The target is a plastocyanin-like domain-containing protein from Acetobacter orientalis.

Target sequence: MGHHTGPIDQAVPPATPSTAPPLLQVDDPGPPPLNVENQNIAAMPTDRLGSPGDGLEHNGRRVLTYKQLRATRPGTDPRPPTREIILHLTGNMERYIWGFNGRKFSESGPIRLKKNERVRFTLINDTMMEHPIHLHGMWSELENGQGAYQPYKHTIIAQPGSKLSYLVTADAPGMWAYHCHLMLHMDQGMFRTVIVA

Starting antibody Fv, numbered sequentially along each chain: VH: QVQLQESGPGLVKPSETLSLTCAVSGYSISGGYYWGWIRQPPGKGLEWIGSIYHNGKTYYNPSLKSRVTISVDTSKNQFSLKLSSVTAADTAVYYCAGARRDESYFGNWGQGTLVTVSS VL: QSVLTQPPSVSAAPGQKVTISCSGSSSEFRDAFVSWYQQLPGTAPKLLIYDNNKRASGIPDRFSGSKSGTSATLGITGLQTGDEADYYCGTIDISANTVFGGGTKLEIK

All structures and changes in binding described here are computational predictions, not measurements.

The first mutant is VH E103Q/VL I94S. VH E103, in CDR-H3, only grazes target M44 and K163, while VL I94, in CDR-L3, rests against target T46. The pair comes out ahead in the prediction and becomes the incumbent. VH Q103 stays peripheral, but VL S94 makes main-chain hydrogen bonds with the backbone of target A43 and M44. VH R101 trades its salt bridge to target D126 for a backbone bond to target P32. A smaller side chain may let CDR-L3 approach more closely, though neither substitution is tested alone.

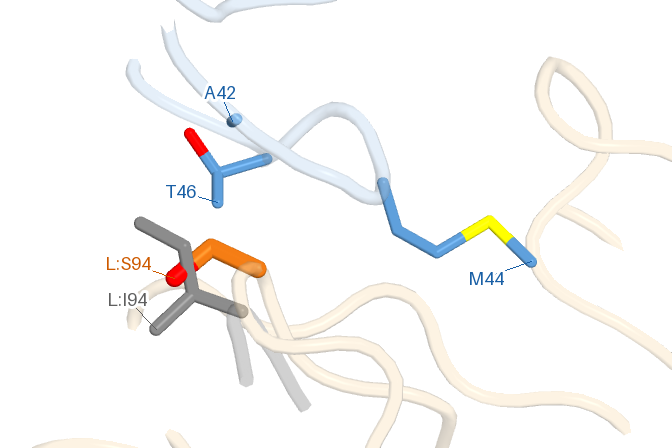
VL I94S beside target A42, M44 and T46, with the old side chain gray, the new one orange and the target blue. These views use one predicted model apiece and draw its polar contacts as dashes; only those that persist from model to model count as bonds in the text.

Next is VH Y34W/VL D31Y. VH Y34, in CDR-H1, lies against target A43 and M44 and hydrogen-bonds to the A43 backbone; VL D31, in CDR-L1, pairs main chain to main chain with target D47. In the prediction this mutant falls behind. VH W34 finds no lasting contact, while VL Y31 keeps the backbone bond and adds packing against target T46 and R48. The pose shifts, suggesting that one or both larger rings are awkward to accommodate.

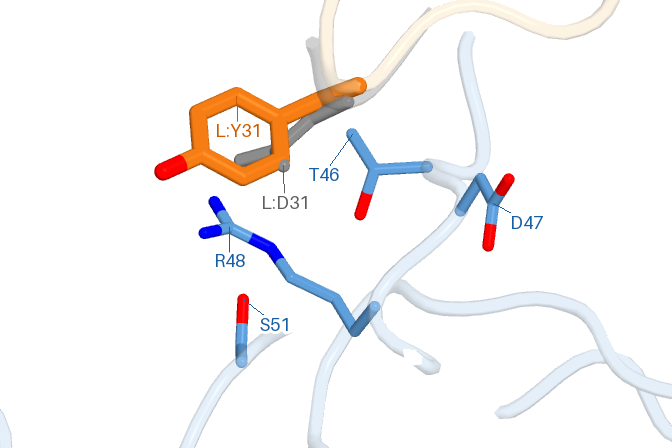
VL D31Y with target T46, D47, R48 and S51.

VL F33H/A56H changes one residue in contact and one out of it. VL F33, in CDR-L1, nestles among target P45, T46, D47 and K163, whereas VL A56, in CDR-L2, has no regular partner. The mutant comes out far behind in the prediction, with no reliable binding arrangement from which to read contacts. Replacing a well-packed phenyl ring with a polar imidazole is the likelier cause, but the second histidine may contribute.

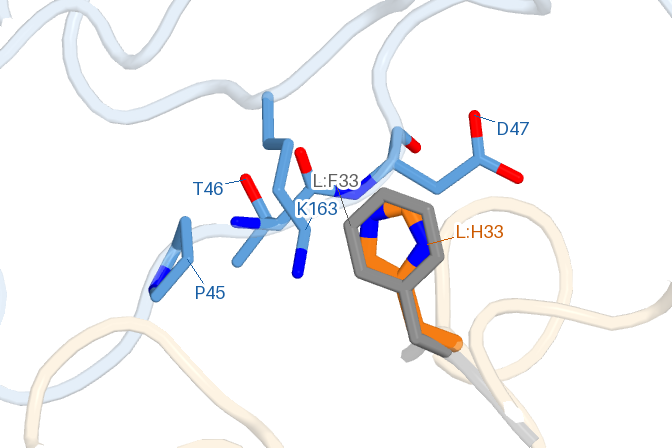
VL F33H laid onto the incumbent's pose, with target P45, T46, D47 and K163.

VH D102S alters a CDR-H3 aspartate that touches target H88 and I124, hydrogen-bonds to H88 and makes a backbone bond to target K163, all while sitting near the like-charged target D28. The prediction puts it ahead, and it takes over as incumbent. In a shifted pose, VH S102 hydrogen-bonds to target D28, touches target I86 and keeps the K163 bond. VH R101 moves to the backbone of target A42 and A43, and VH R100 gains packing against target D28. Exchanging a repelling carboxylate for a small hydrogen-bond donor probably explains the gain.

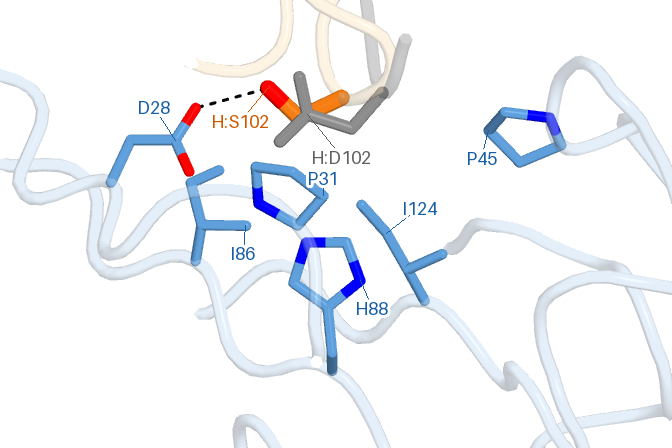
VH D102S among target D28, P31, P45, I86, H88 and I124.

In CDR-L2, VL D51G/N53A replaces an aspartate salt-bridged to target K163 and an asparagine that just brushes target G145. This pair lands far behind in the prediction. Neither new residue holds on to the target, and several VH contacts rearrange. The lost salt bridge is the obvious suspect, since it leaves the lysine without that countercharge, although glycine could also loosen the loop and the two substitutions are not separated.

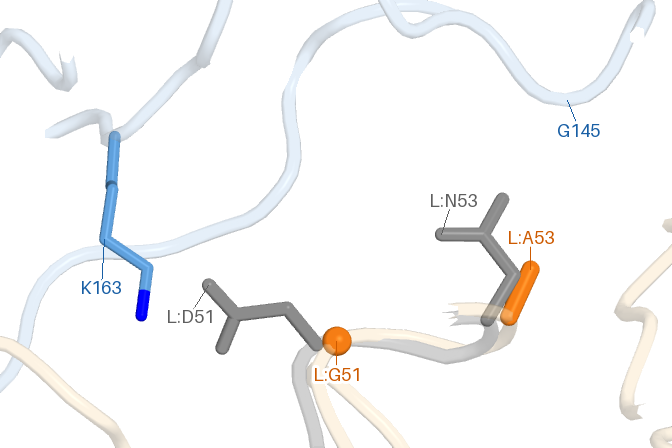
VL D51G/N53A with target G145 and K163.

VH R100L tests a CDR-H3 arginine that both leans on target D28 and forms a salt bridge with it. The mutant comes out level in the prediction, so the incumbent stays. Leucine keeps the packing without the charge. This ion pair apparently adds little, perhaps because water competes well for both partners.

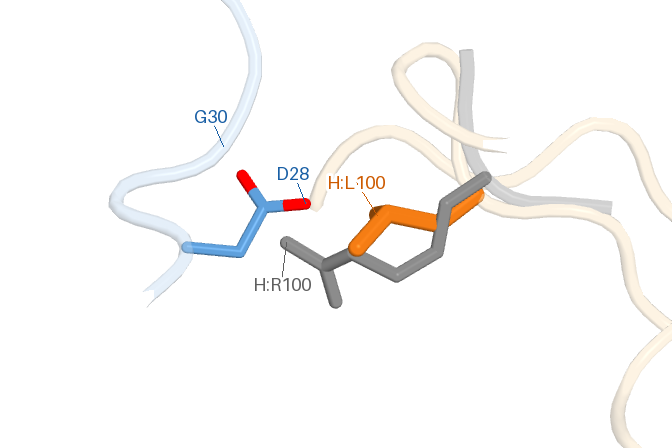
VH R100L near target D28 and G30.

Its neighbor is changed in VH R101K. The arginine hydrogen-bonds to the backbone of target A42 and A43, touches target M44 and pairs with target D126. Predicted binding is essentially unchanged, and the substitution is not kept. Lysine preserves the D126 salt bridge and the A42 bond while settling against target P31 and H88, so either long, positive side chain seems adequate.

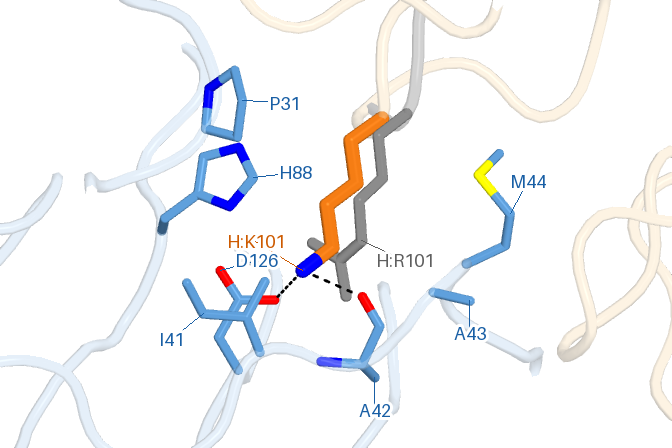
VH R101K with target P31, I41, A42, A43, M44, H88 and D126.

VH S102E/VL S57W replaces two serines: VH S102, bonded to target D28 and K163, and VL S57 in CDR-L2, bonded to the backbone of target L24. The prediction places the mutant far behind. VH E102 lies against target H88 and I124, much as the aspartate did, and VL W57 spreads over target P22, L23 and L24. The pose moves and VH Y34 loses its hold on target A43 and M44. An acid at VH 102 plausibly hurts again, but the tryptophan's share is unknown.

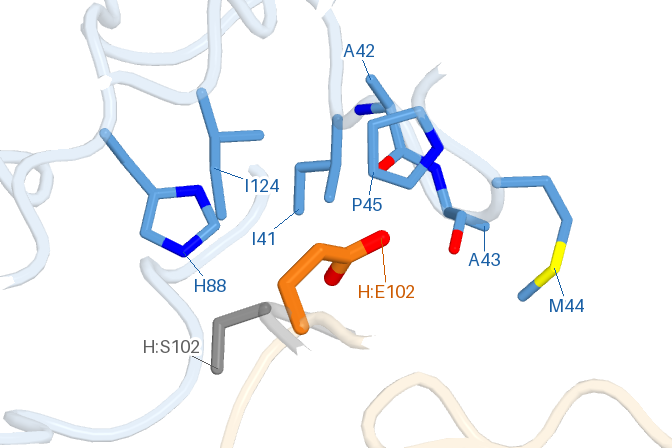
VH S102E with target I41, A42, A43, M44, P45, H88 and I124.

VH S104Y changes a CDR-H3 serine that hydrogen-bonds to target K163. It trails the incumbent in the prediction. The tyrosine gives up that bond to lie against target M44 and P45, and as the pose shifts VH Y34 comes away from target A43 and M44. The ring seems to win its contacts at the expense of the existing fit.

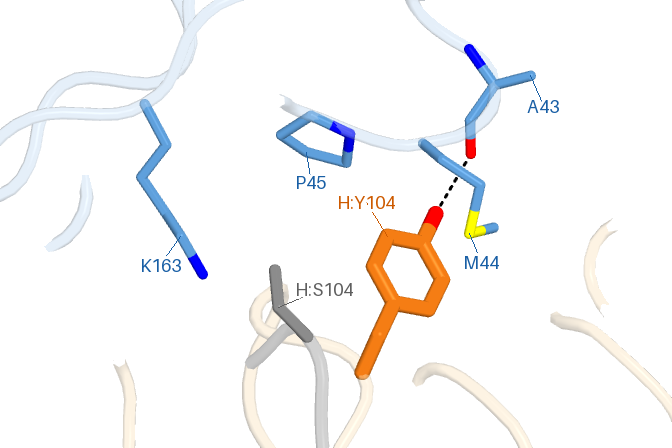
VH S104Y with target A43, M44, P45 and K163.

VL S57E again replaces the serine bonded to the backbone of target L24, this time on its own. It draws level in the prediction and is not carried forward. Glutamate loses the hydrogen bond and touches target L23 instead, which suggests that the bond is dispensable.

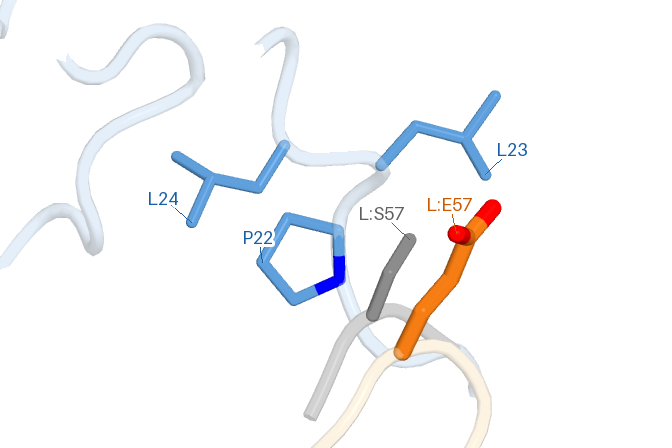
VL S57E beside target P22, L23 and L24.

In VH G31T/Y59F, the CDR-H1 glycine has no persistent target contact, and the CDR-H2 tyrosine sits against target A43. The pair comes out neither ahead nor behind in the prediction, leaving the incumbent in place. VH T31 remains out of contact and VH F59 still meets target A43, so the tyrosine's hydroxyl appears unnecessary.

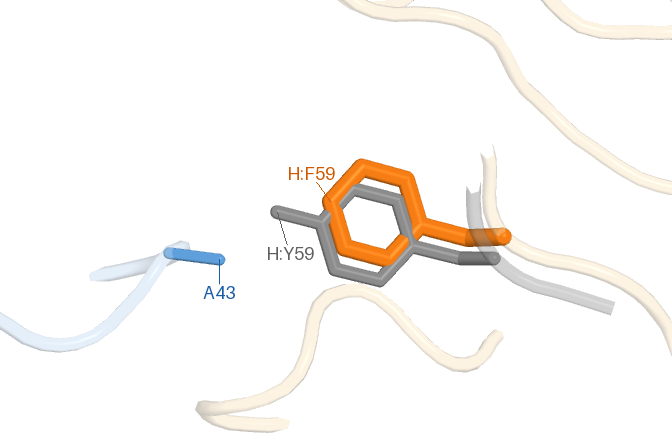
VH Y59F next to target A43.

VL D31G strips the side chain from the residue whose main chain pairs with target D47. The prediction is a tie, and the aspartate stays. Glycine makes the same backbone bond, as tyrosine did, consistent with a contact that depends on where the loop runs more than on its side chain.

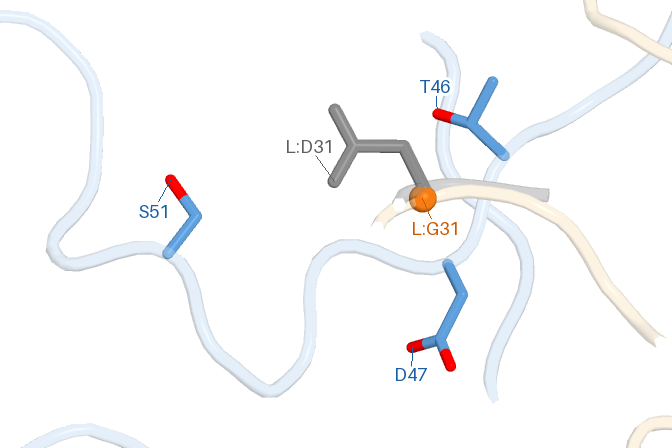
VL D31G with target T46, D47 and S51.

VH S104K revisits the serine hydrogen-bonded to target K163. This mutant comes out behind in the prediction. The lysine reaches the backbone of target A43 and touches target P45, while the K163 bond goes, the pose shifts and VH Y34 again disengages. Charge repulsion from target K163 could contribute, but neutral tyrosine has a similar effect, so size and the lost bond are the better shared explanation.

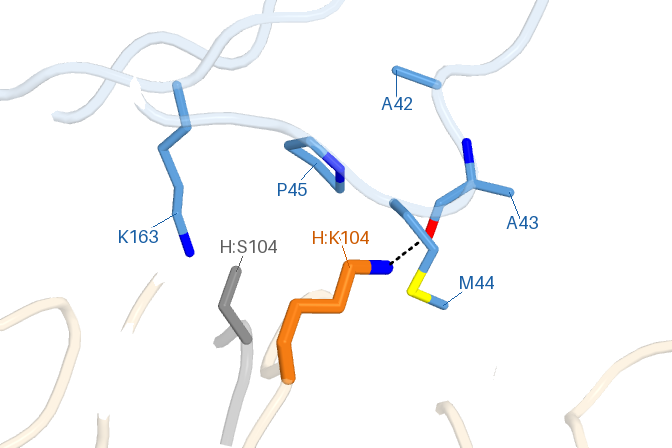
VH S104K with target A42, A43, M44, P45 and K163.

VL F33R singles out the phenylalanine, which in the incumbent contacts target T46, D47 and K163. It drops far behind in the prediction, and no dependable pose emerges. Arginine might seem a good partner for target D47, but it would also bring positive charge near target K163. Taken with the histidine mutant, this suggests that the site prefers a nonpolar ring.

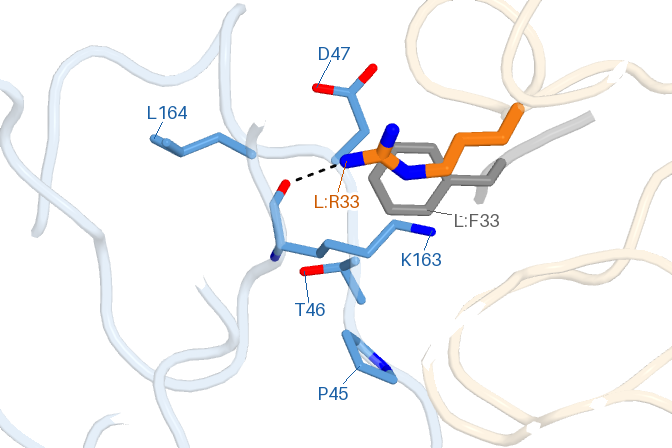
VL F33R with target P45, T46, D47, K163 and L164.

VH Y34L/VL S94N changes two residues that engage target A43 and M44, the tyrosine by packing and a hydrogen bond, the serine through its main chain. The mutant holds even in the prediction and does not displace the incumbent. VH L34 only skims target M44, while VL N94 keeps the backbone bonds and adds contact with target T46. Elsewhere, VH Y53 bonds to the target A43 backbone and VL K67 pairs with target D47. These gains may offset the loss, so VH Y34 need not be indispensable.

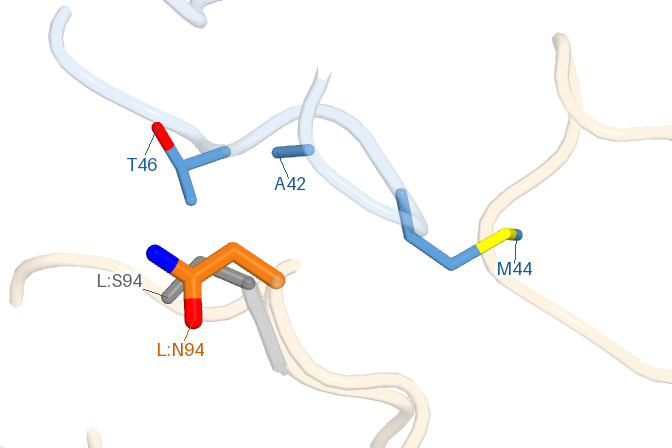
VL S94N with target A42, M44 and T46.

The best design overall carries VH D102S/E103Q and VL I94S. It comes out far ahead of the starting antibody in the prediction, with a confidently modelled interface.

Final sequence: VH: QVQLQESGPGLVKPSETLSLTCAVSGYSISGGYYWGWIRQPPGKGLEWIGSIYHNGKTYYNPSLKSRVTISVDTSKNQFSLKLSSVTAADTAVYYCAGARRSQSYFGNWGQGTLVTVSS VL: QSVLTQPPSVSAAPGQKVTISCSGSSSEFRDAFVSWYQQLPGTAPKLLIYDNNKRASGIPDRFSGSKSGTSATLGITGLQTGDEADYYCGTIDSSANTVFGGGTKLEIK

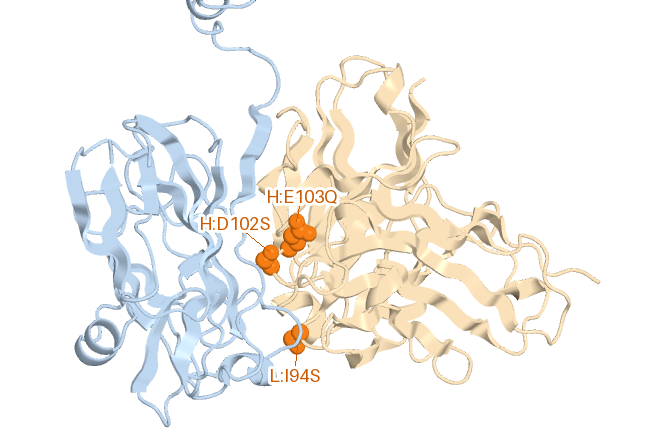
The whole final complex, target pale blue and binder pale orange, with side chains that differ from the start as orange spheres.

The predictions favor a binder that fits closely along the target loop from A42 to D47 and surrounds target K163. Around that lysine they favor a nonpolar ring at VL 33, a small hydroxyl side chain at VH 104 and, judging from a double mutant, an acid at VL 51. Along the loop, VL 31 and VL 94 supply main-chain hydrogen bonds, with glycine sufficient at the former and serine or asparagine suitable at the latter. VH Y34 and a ring at VH 59 add packing. VH 102 is best small, neutral and able to donate a hydrogen bond to target D28, while arginine or lysine at VH 101 serves target D126. VH 100 and VL 57 allow more latitude.

The changes to avoid, on these predictions, are an acid at VH 102, bulk at VH 104, a polar or charged replacement for VL F33, and removal of the countercharge to target K163. Larger side chains that gain contacts while shifting the pose repeatedly come out behind.